The target is a gluconate 2-dehydrogenase subunit 3 family protein.

Target sequence: MARDGGGVYVSRVSVLAAVQPAFRAIAATVVPEAGTLDAGGWMELERIVEQALAPRSPRLQHQLVTLIRAIEWLPLLRYGRRFTRLDPRRRARVLEVLQNSPLLLLRRGFWGLRTLALMGYYARPAAAASIGYRADPRGWAARR

Starting minibinder: MTYLEQFIKLLVEAGAHKKKHPLPIESYNELIDVFGKMLDEKLKDEEDKEFVLDLVKSFAHIYLKVEEEQ

Structure prediction before any mutation:
């Protein structure tokens, strides 16, 4: 929330800033293609994700940050390392536990994070070139 | 082709056209429909699906500029 008295202005505070390394590690695990992004690509992905989050309640934004922190730190209990210090195979296993969890909040959180990562990566204008997609004038008419 | 692959293709197409045109309502409906079908394969709980669908809807309205906002 802005420090001005109106309270209606869009906050300039980034939701992901406090958890950026963990978020990037999660995104690169659920969307492996994101792991090859340079700094500009990550900034664009994060900008898109922040836009999807901006109209959401502060409570939901806080819950998302809390989940990311939990993903970062809980592996310490099983592997002795934070999520960002795990190899790719162990990162995938951690997220698999959330995906298959009997707890609604963890499953919902996992799918929310995966969806944000998919949208952030693939909706970038540059994504078509990075995955070899070529515009086909008949692509829409041909129906995939 | 899987619903995930269809969803990805729709995202890429929407992102590629974003600078030139708002997202047509028909394309938005297809995006939401395909994503919902993808979720049906993975999630059994309607509240889980609703939550995640709302993220995609919010994204489309804010970033892709769905036609109805014009």

All structures and outcomes here come from comparing computed predictions, and none is measured.

We begin with Phe59Trp, in the binder's third helix, where phenylalanine nestles among the target's Ile48, Ala52, Met119 and Ala123. The variant comes out far behind in the prediction. The model cannot place it reliably, perhaps because the larger ring overfills this hydrophobic site. The starting sequence remains our working design.

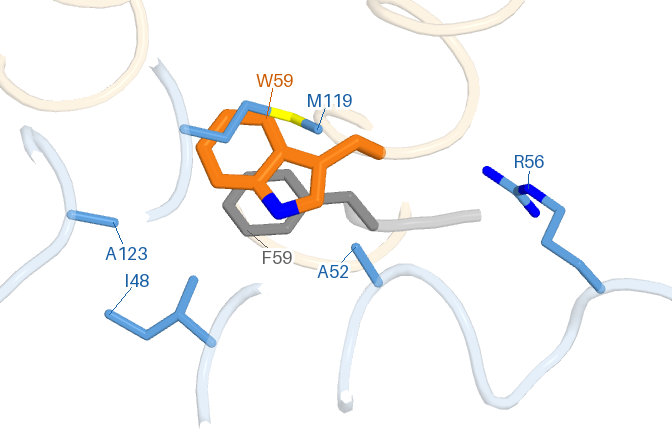
Phe59Trp, with the old side chain in gray, the new in orange, and target residues Ile48, Ala52, Arg56, Met119 and Ala123 in blue. These views use one predicted model apiece and draw its polar contacts as dashes; the text counts only contacts that most of the models share.

One turn along, Tyr63Met replaces a ring lying against the target's Ile48 and Ala123. This is a large predicted loss. Methionine reaches target Ile48, Ala52 and Met119, but the binder loses packing elsewhere, including on target Thr115 and Leu118. A flexible chain may seat the helix differently from a flat ring.

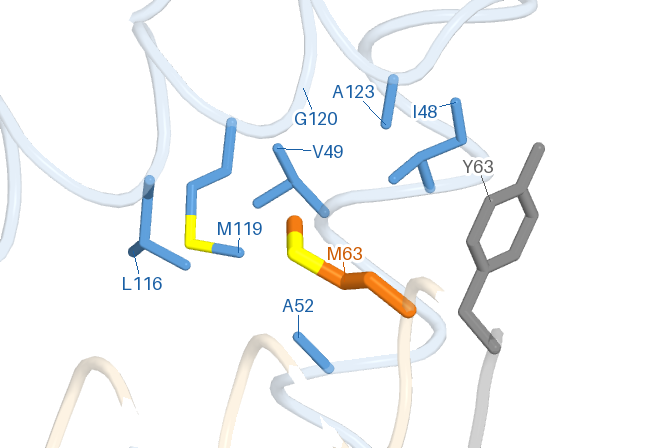
Tyr63Met among target residues including Ile48, Ala52, Met119 and Ala123.

In the first helix, Leu4Glu puts a charge where leucine touches the target's Leu118. It comes out ahead in the prediction and becomes the working design. The glutamate forms a salt bridge with target Arg114, and further bridges appear from binder Glu26 and Asp45 to target Arg144 and Arg107. Charge pairing apparently outweighs the packing given up on Leu118.

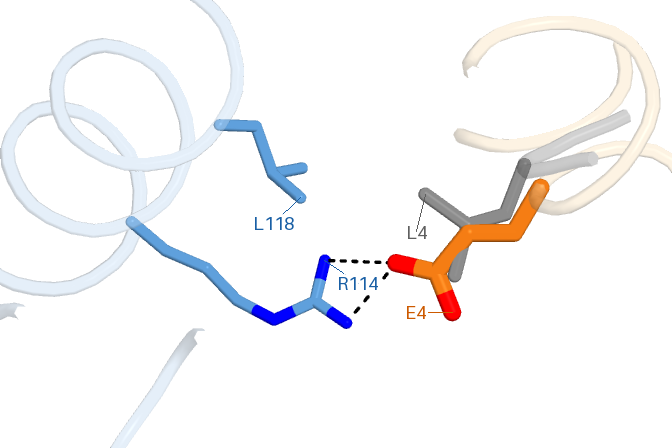
Leu4Glu beside the target's Arg114 and Leu118.

Ser27Arg lengthens a second-helix residue that rests on the target's Trp140. The prediction hardly moves, so serine stays. Arginine touches the same ring, while salt bridges to target Arg143 and Arg144 disappear at no evident net cost.

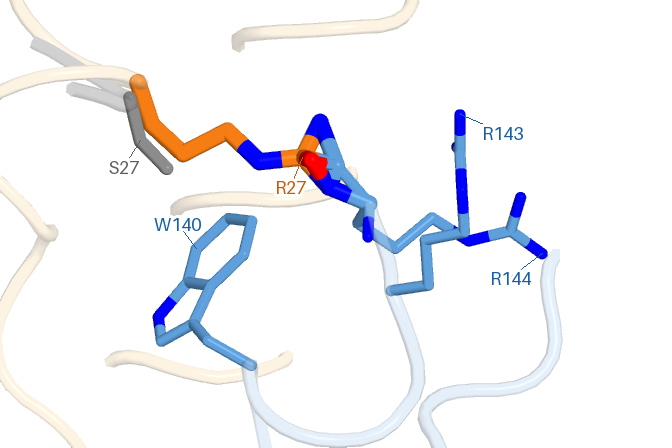
Ser27Arg with the target's Trp140, Arg143 and Arg144.

Val12Trp enlarges a first-helix residue surrounded by the target's Tyr122, Ala128, Ile131 and Tyr133. By the model, binding is about as likely as before, and valine is retained. Tryptophan trades the two tyrosines for target Pro125 and Ala127, and hydrogen-bonds to the backbone of Arg124 and Pro125. The exchange seems to be an even one.

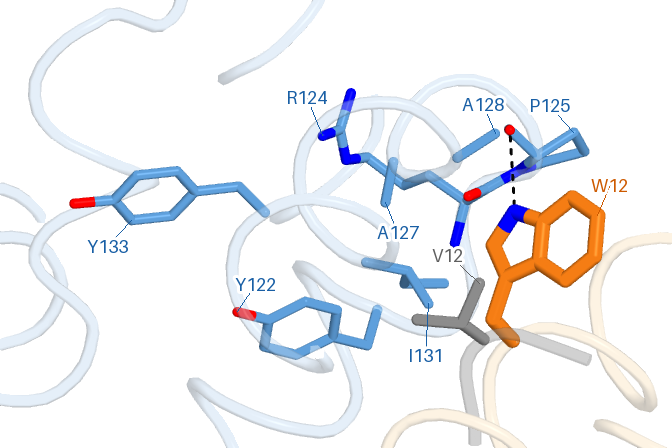
Val12Trp amid target residues including Tyr122, Pro125, Ala128, Ile131 and Tyr133.

In the loop after the second helix, Leu43Phe alters a contact with the target's Trp111. The variant is less likely to bind, by the model. Phenylalanine keeps that contact and adds target Arg107, so the contacts alone do not explain the loss.

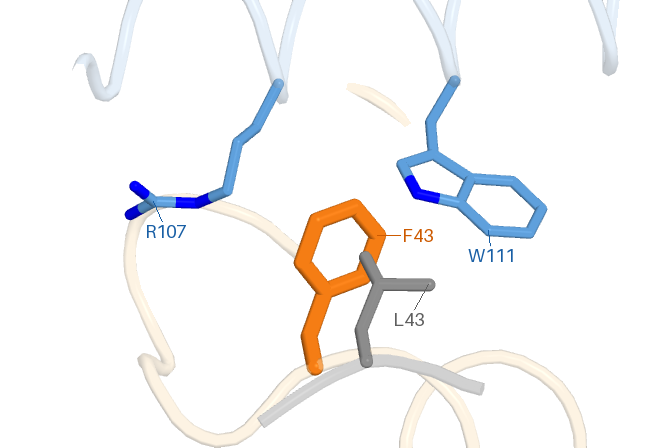
Leu43Phe next to the target's Arg107 and Trp111.

Now consider a pair, His17Ile+Val52Trp. The first-helix histidine hydrogen-bonds to the target's Tyr133 and touches Ala135, Asp136, Gly139 and Trp140, while the third-helix valine meets target Trp111 and Thr115. Together the substitutions give a predicted loss. Isoleucine finds no lasting partner, and tryptophan turns to target Arg108 and Gly112, hydrogen-bonding to the arginine's backbone. Either change could be responsible.

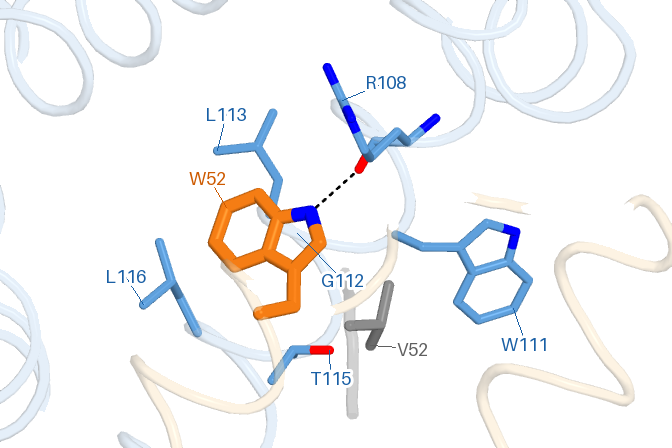
Val52Trp with target residues including Arg108, Trp111, Gly112 and Thr115.

Gly15Tyr adds a ring where the first helix only grazes the target's Ala123 and Pro125. It falls far behind in the prediction. Tyrosine does contact both, along with target Arg124, but its bulk may hinder the close approach that glycine allows.

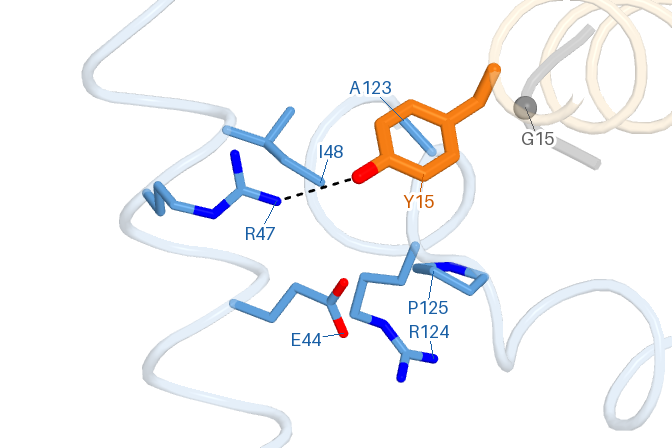
Gly15Tyr near target residues including Ala123, Arg124 and Pro125.

Nearby, Glu13Lys reverses the charge of a residue that touches the target's Tyr133 and pairs with Arg143. The predicted result is a tie, and glutamate stays. Lysine merely brushes target Trp140 and Ala142, and the bridges to Arg143 and Arg144 are gone, which suggests that they contribute little.

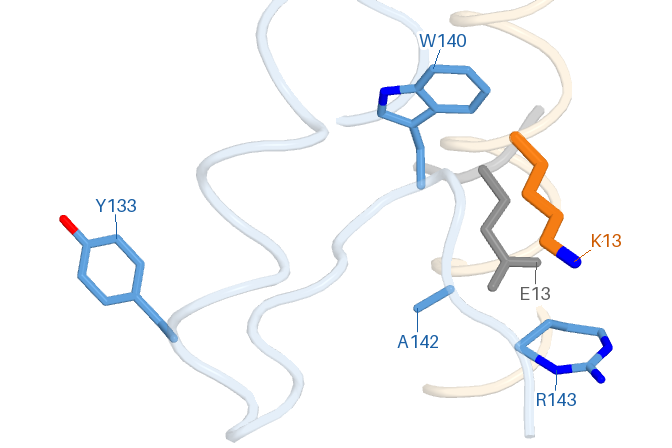
Glu13Lys with the target's Tyr133, Trp140, Ala142 and Arg143.

Tyr63Arg returns to the third-helix tyrosine, which in the working design contacts the target's Ile48, Gln51 and Ala123. The model makes this variant much less likely to bind. Of those partners arginine keeps only Ile48, and a distant bridge from binder Asp48 to target Arg108 is lost. Taken with methionine, this points to a preference for an aromatic ring.

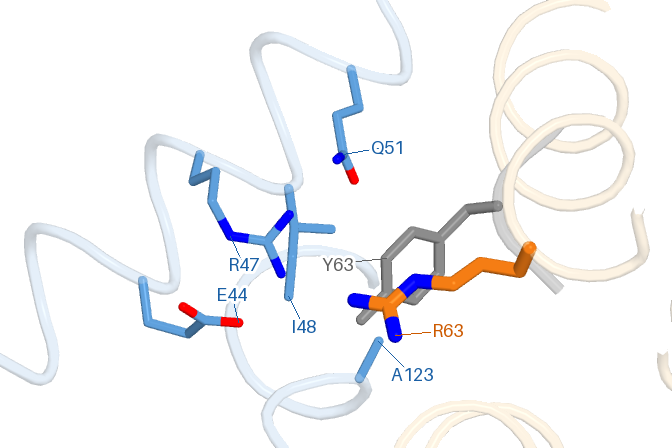
Tyr63Arg beside the target's Glu44, Arg47, Ile48, Gln51 and Ala123.

Val56Pro changes a residue in the middle of the third helix that leans on the target's Met119. A large predicted loss follows. Proline still touches Met119, but binder Val52 loses target Thr115. Lacking a backbone amide hydrogen, proline probably distorts this helix.

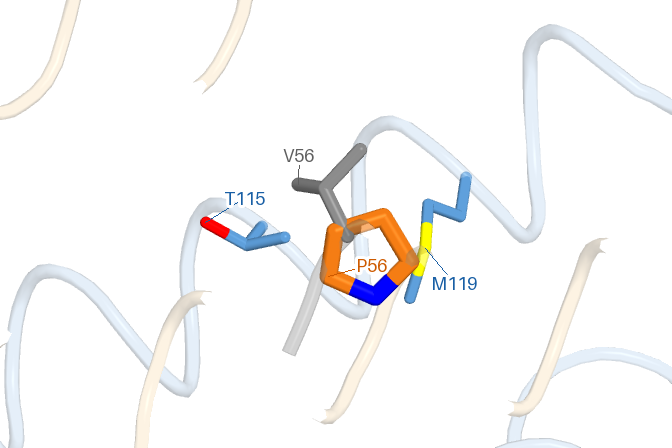
Val56Pro with the target's Thr115 and Met119.

In the second helix, Glu26Trp replaces the salt-bridge partner of the target's Arg144. It comes out level in the prediction and is not carried forward. Tryptophan lies against target Trp140 and Arg143, and hydrogen bonds appear elsewhere, apparently doing no more than offsetting the contacts lost.

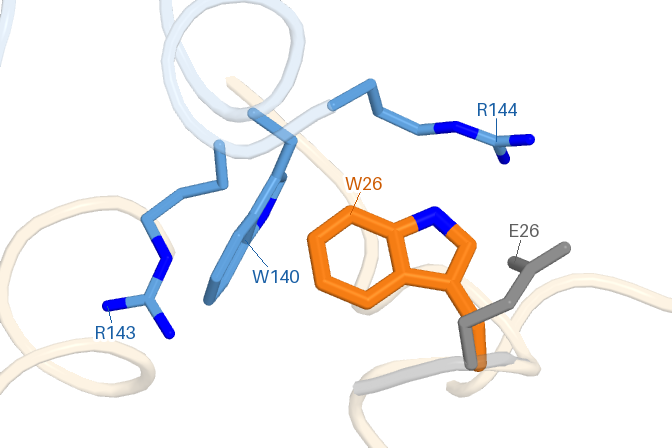
Glu26Trp alongside the target's Trp140, Arg143 and Arg144.

Further along that helix, Met38Gln alters a residue in only glancing contact with the target's Arg114. The variant is far less likely to bind, by the model, and no dependable bound arrangement emerges. So slight a contact cannot explain this. Methionine may instead support the binder's own hydrophobic core, where a polar amide would fit poorly.

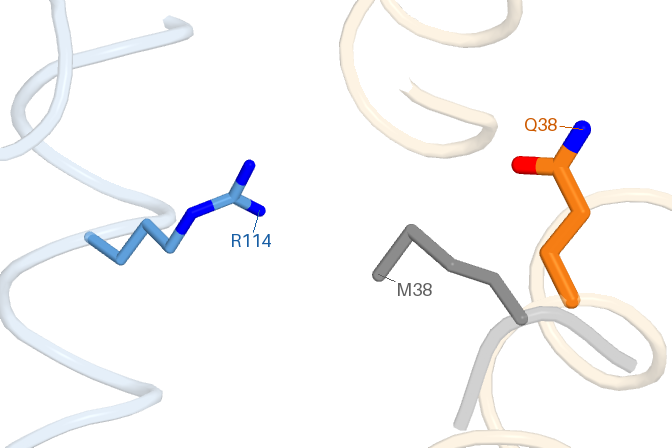
Met38Gln near the target's Arg114.

His17Arg changes, on its own, the histidine that hydrogen-bonds to the target's Tyr133 and lies along the loop leading to Trp140. There is essentially no predicted change, and histidine remains. Arginine makes no stable contact, and several binder residues let go of Trp140. The histidine's contacts therefore look dispensable, which casts suspicion on Val52Trp in the earlier pair without settling the matter.

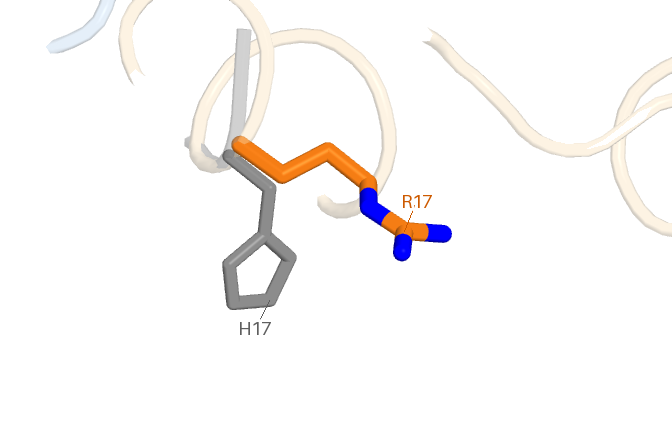
His17Arg, with the old binder laid onto the new pose and no target residue close enough to be drawn.

Leu43Met revisits the loop residue resting on the target's Trp111. The two designs are about even in the prediction, so leucine stays. Methionine makes the same contact, and nothing else shifts. The site may accommodate non-aromatic hydrophobic chains more easily than phenylalanine's rigid ring.

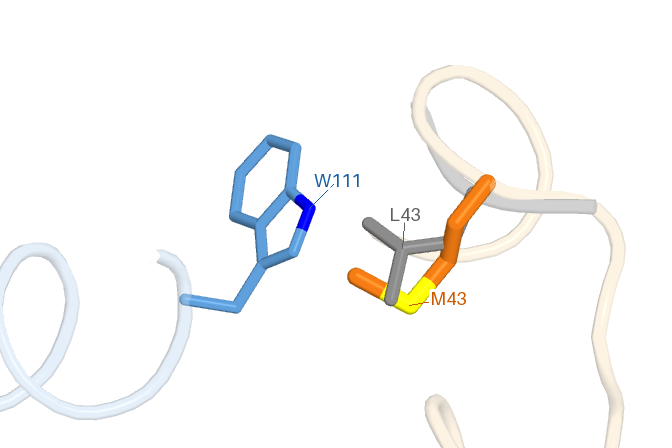
Leu43Met against the target's Trp111.

Gly15Leu+Ile62Ser changes both the glycine that skims the target's Ala123 and Pro125 and a third-helix isoleucine that touches target Pro55. The predicted loss is large. Leucine meets Ala123, serine holds no contact, and packing on target Leu60, Thr115 and Tyr122 is reduced. Crowding at binder position 15 would agree with the tyrosine variant, but removing the isoleucine could matter as well.

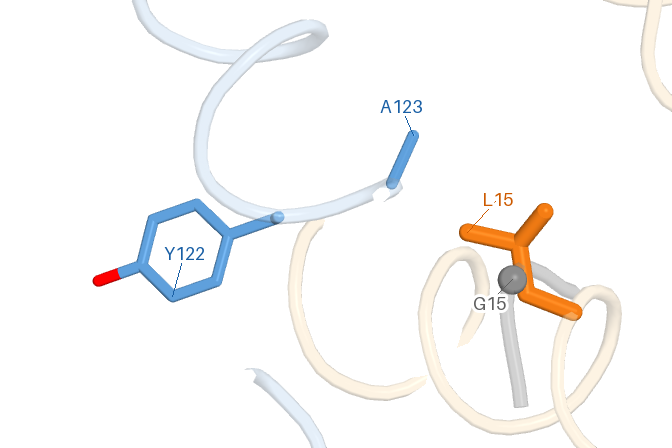
Gly15Leu beside the target's Tyr122 and Ala123.

Val52Leu adds one carbon to the third-helix residue lying against the target's Trp111 and Thr115. This is a predicted gain, and it joins Leu4Glu in the working design. Leucine itself keeps only Trp111, but binder Leu55 moves from target Gly112 to Met119, and binder Tyr63 hydrogen-bonds to the backbone of target Ala123. The benefit may lie in a better seating of the whole helix.

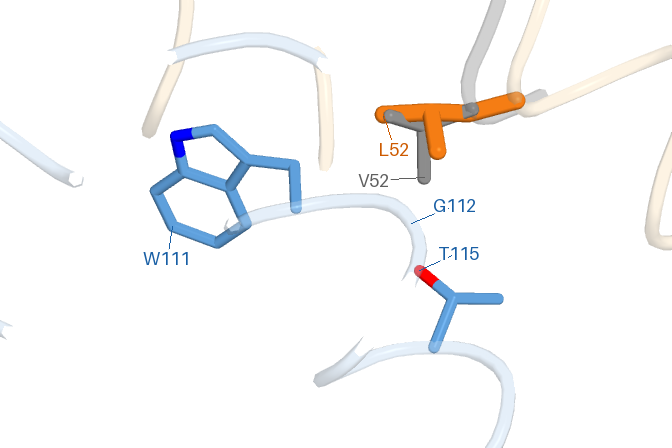
Val52Leu with the target's Trp111, Gly112 and Thr115.

Ser27Arg+Leu64Phe changes the serine on the target's Trp140 together with a third-helix leucine that has no regular target partner. The pair comes out ahead in the prediction, and both substitutions are kept. Arginine lies against target Trp140 and Arg143, despite the latter's like charge, and phenylalanine reaches target Ala123. The binder's His21 and Pro22 also engage target Gly139 and Trp140, and its Glu13 regains the bridge to Arg143. Since Ser27Arg alone is neutral, the phenylalanine is the likelier contributor, although that comparison was made before Val52Leu.

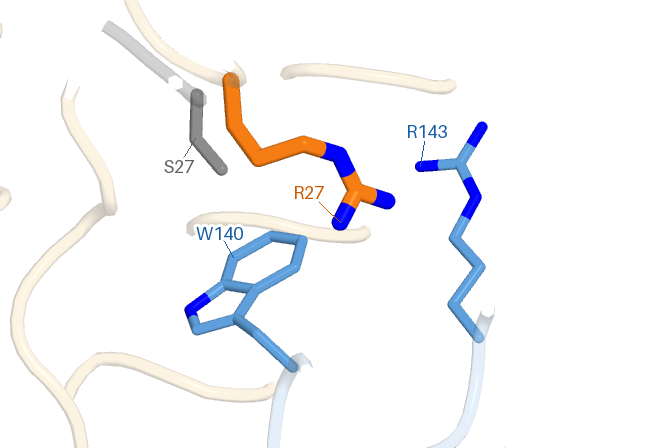
Ser27Arg next to the target's Trp140 and Arg143.

The best design overall is thus Leu4Glu+Ser27Arg+Val52Leu+Leu64Phe, which by the model is far more likely to bind than the start and has a confidently predicted interface.

Final sequence: MTYEEQFIKLLVEAGAHKKKHPLPIERYNELIDVFGKMLDEKLKDEEDKEFLLDLVKSFAHIYFKVEEEQ

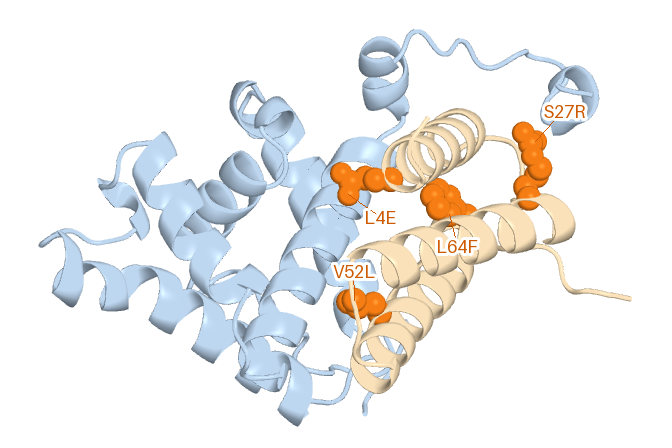
The whole final complex, with the target in pale blue, the binder in pale orange and the side chains that differ from the start as orange spheres.

So what does this target want? The predictions favor a hydrophobic face on an unbroken third helix. On the binder, that means leucine at 52 against target Trp111, valine at 56 against Met119, phenylalanine at 59 and tyrosine at 63 around Ile48 and Ala123, and probably another ring at 64. The binder's Ile8, Leu11 and Val12 extend this surface around target Tyr122. They also favor glutamate at binder position 4, facing target Arg114, along with glycine at 15, methionine at 38, and leucine or methionine at 43.

Binder positions 13, 17, 26 and 27, near the target's Trp140 and Arg143, look tolerant, as single substitutions there make little predicted difference. What the predictions argue against is a larger ring at 59, a flexible chain in place of the ring at 63, proline at 56, bulk at 15, phenylalanine at 43 and a polar amide at 38.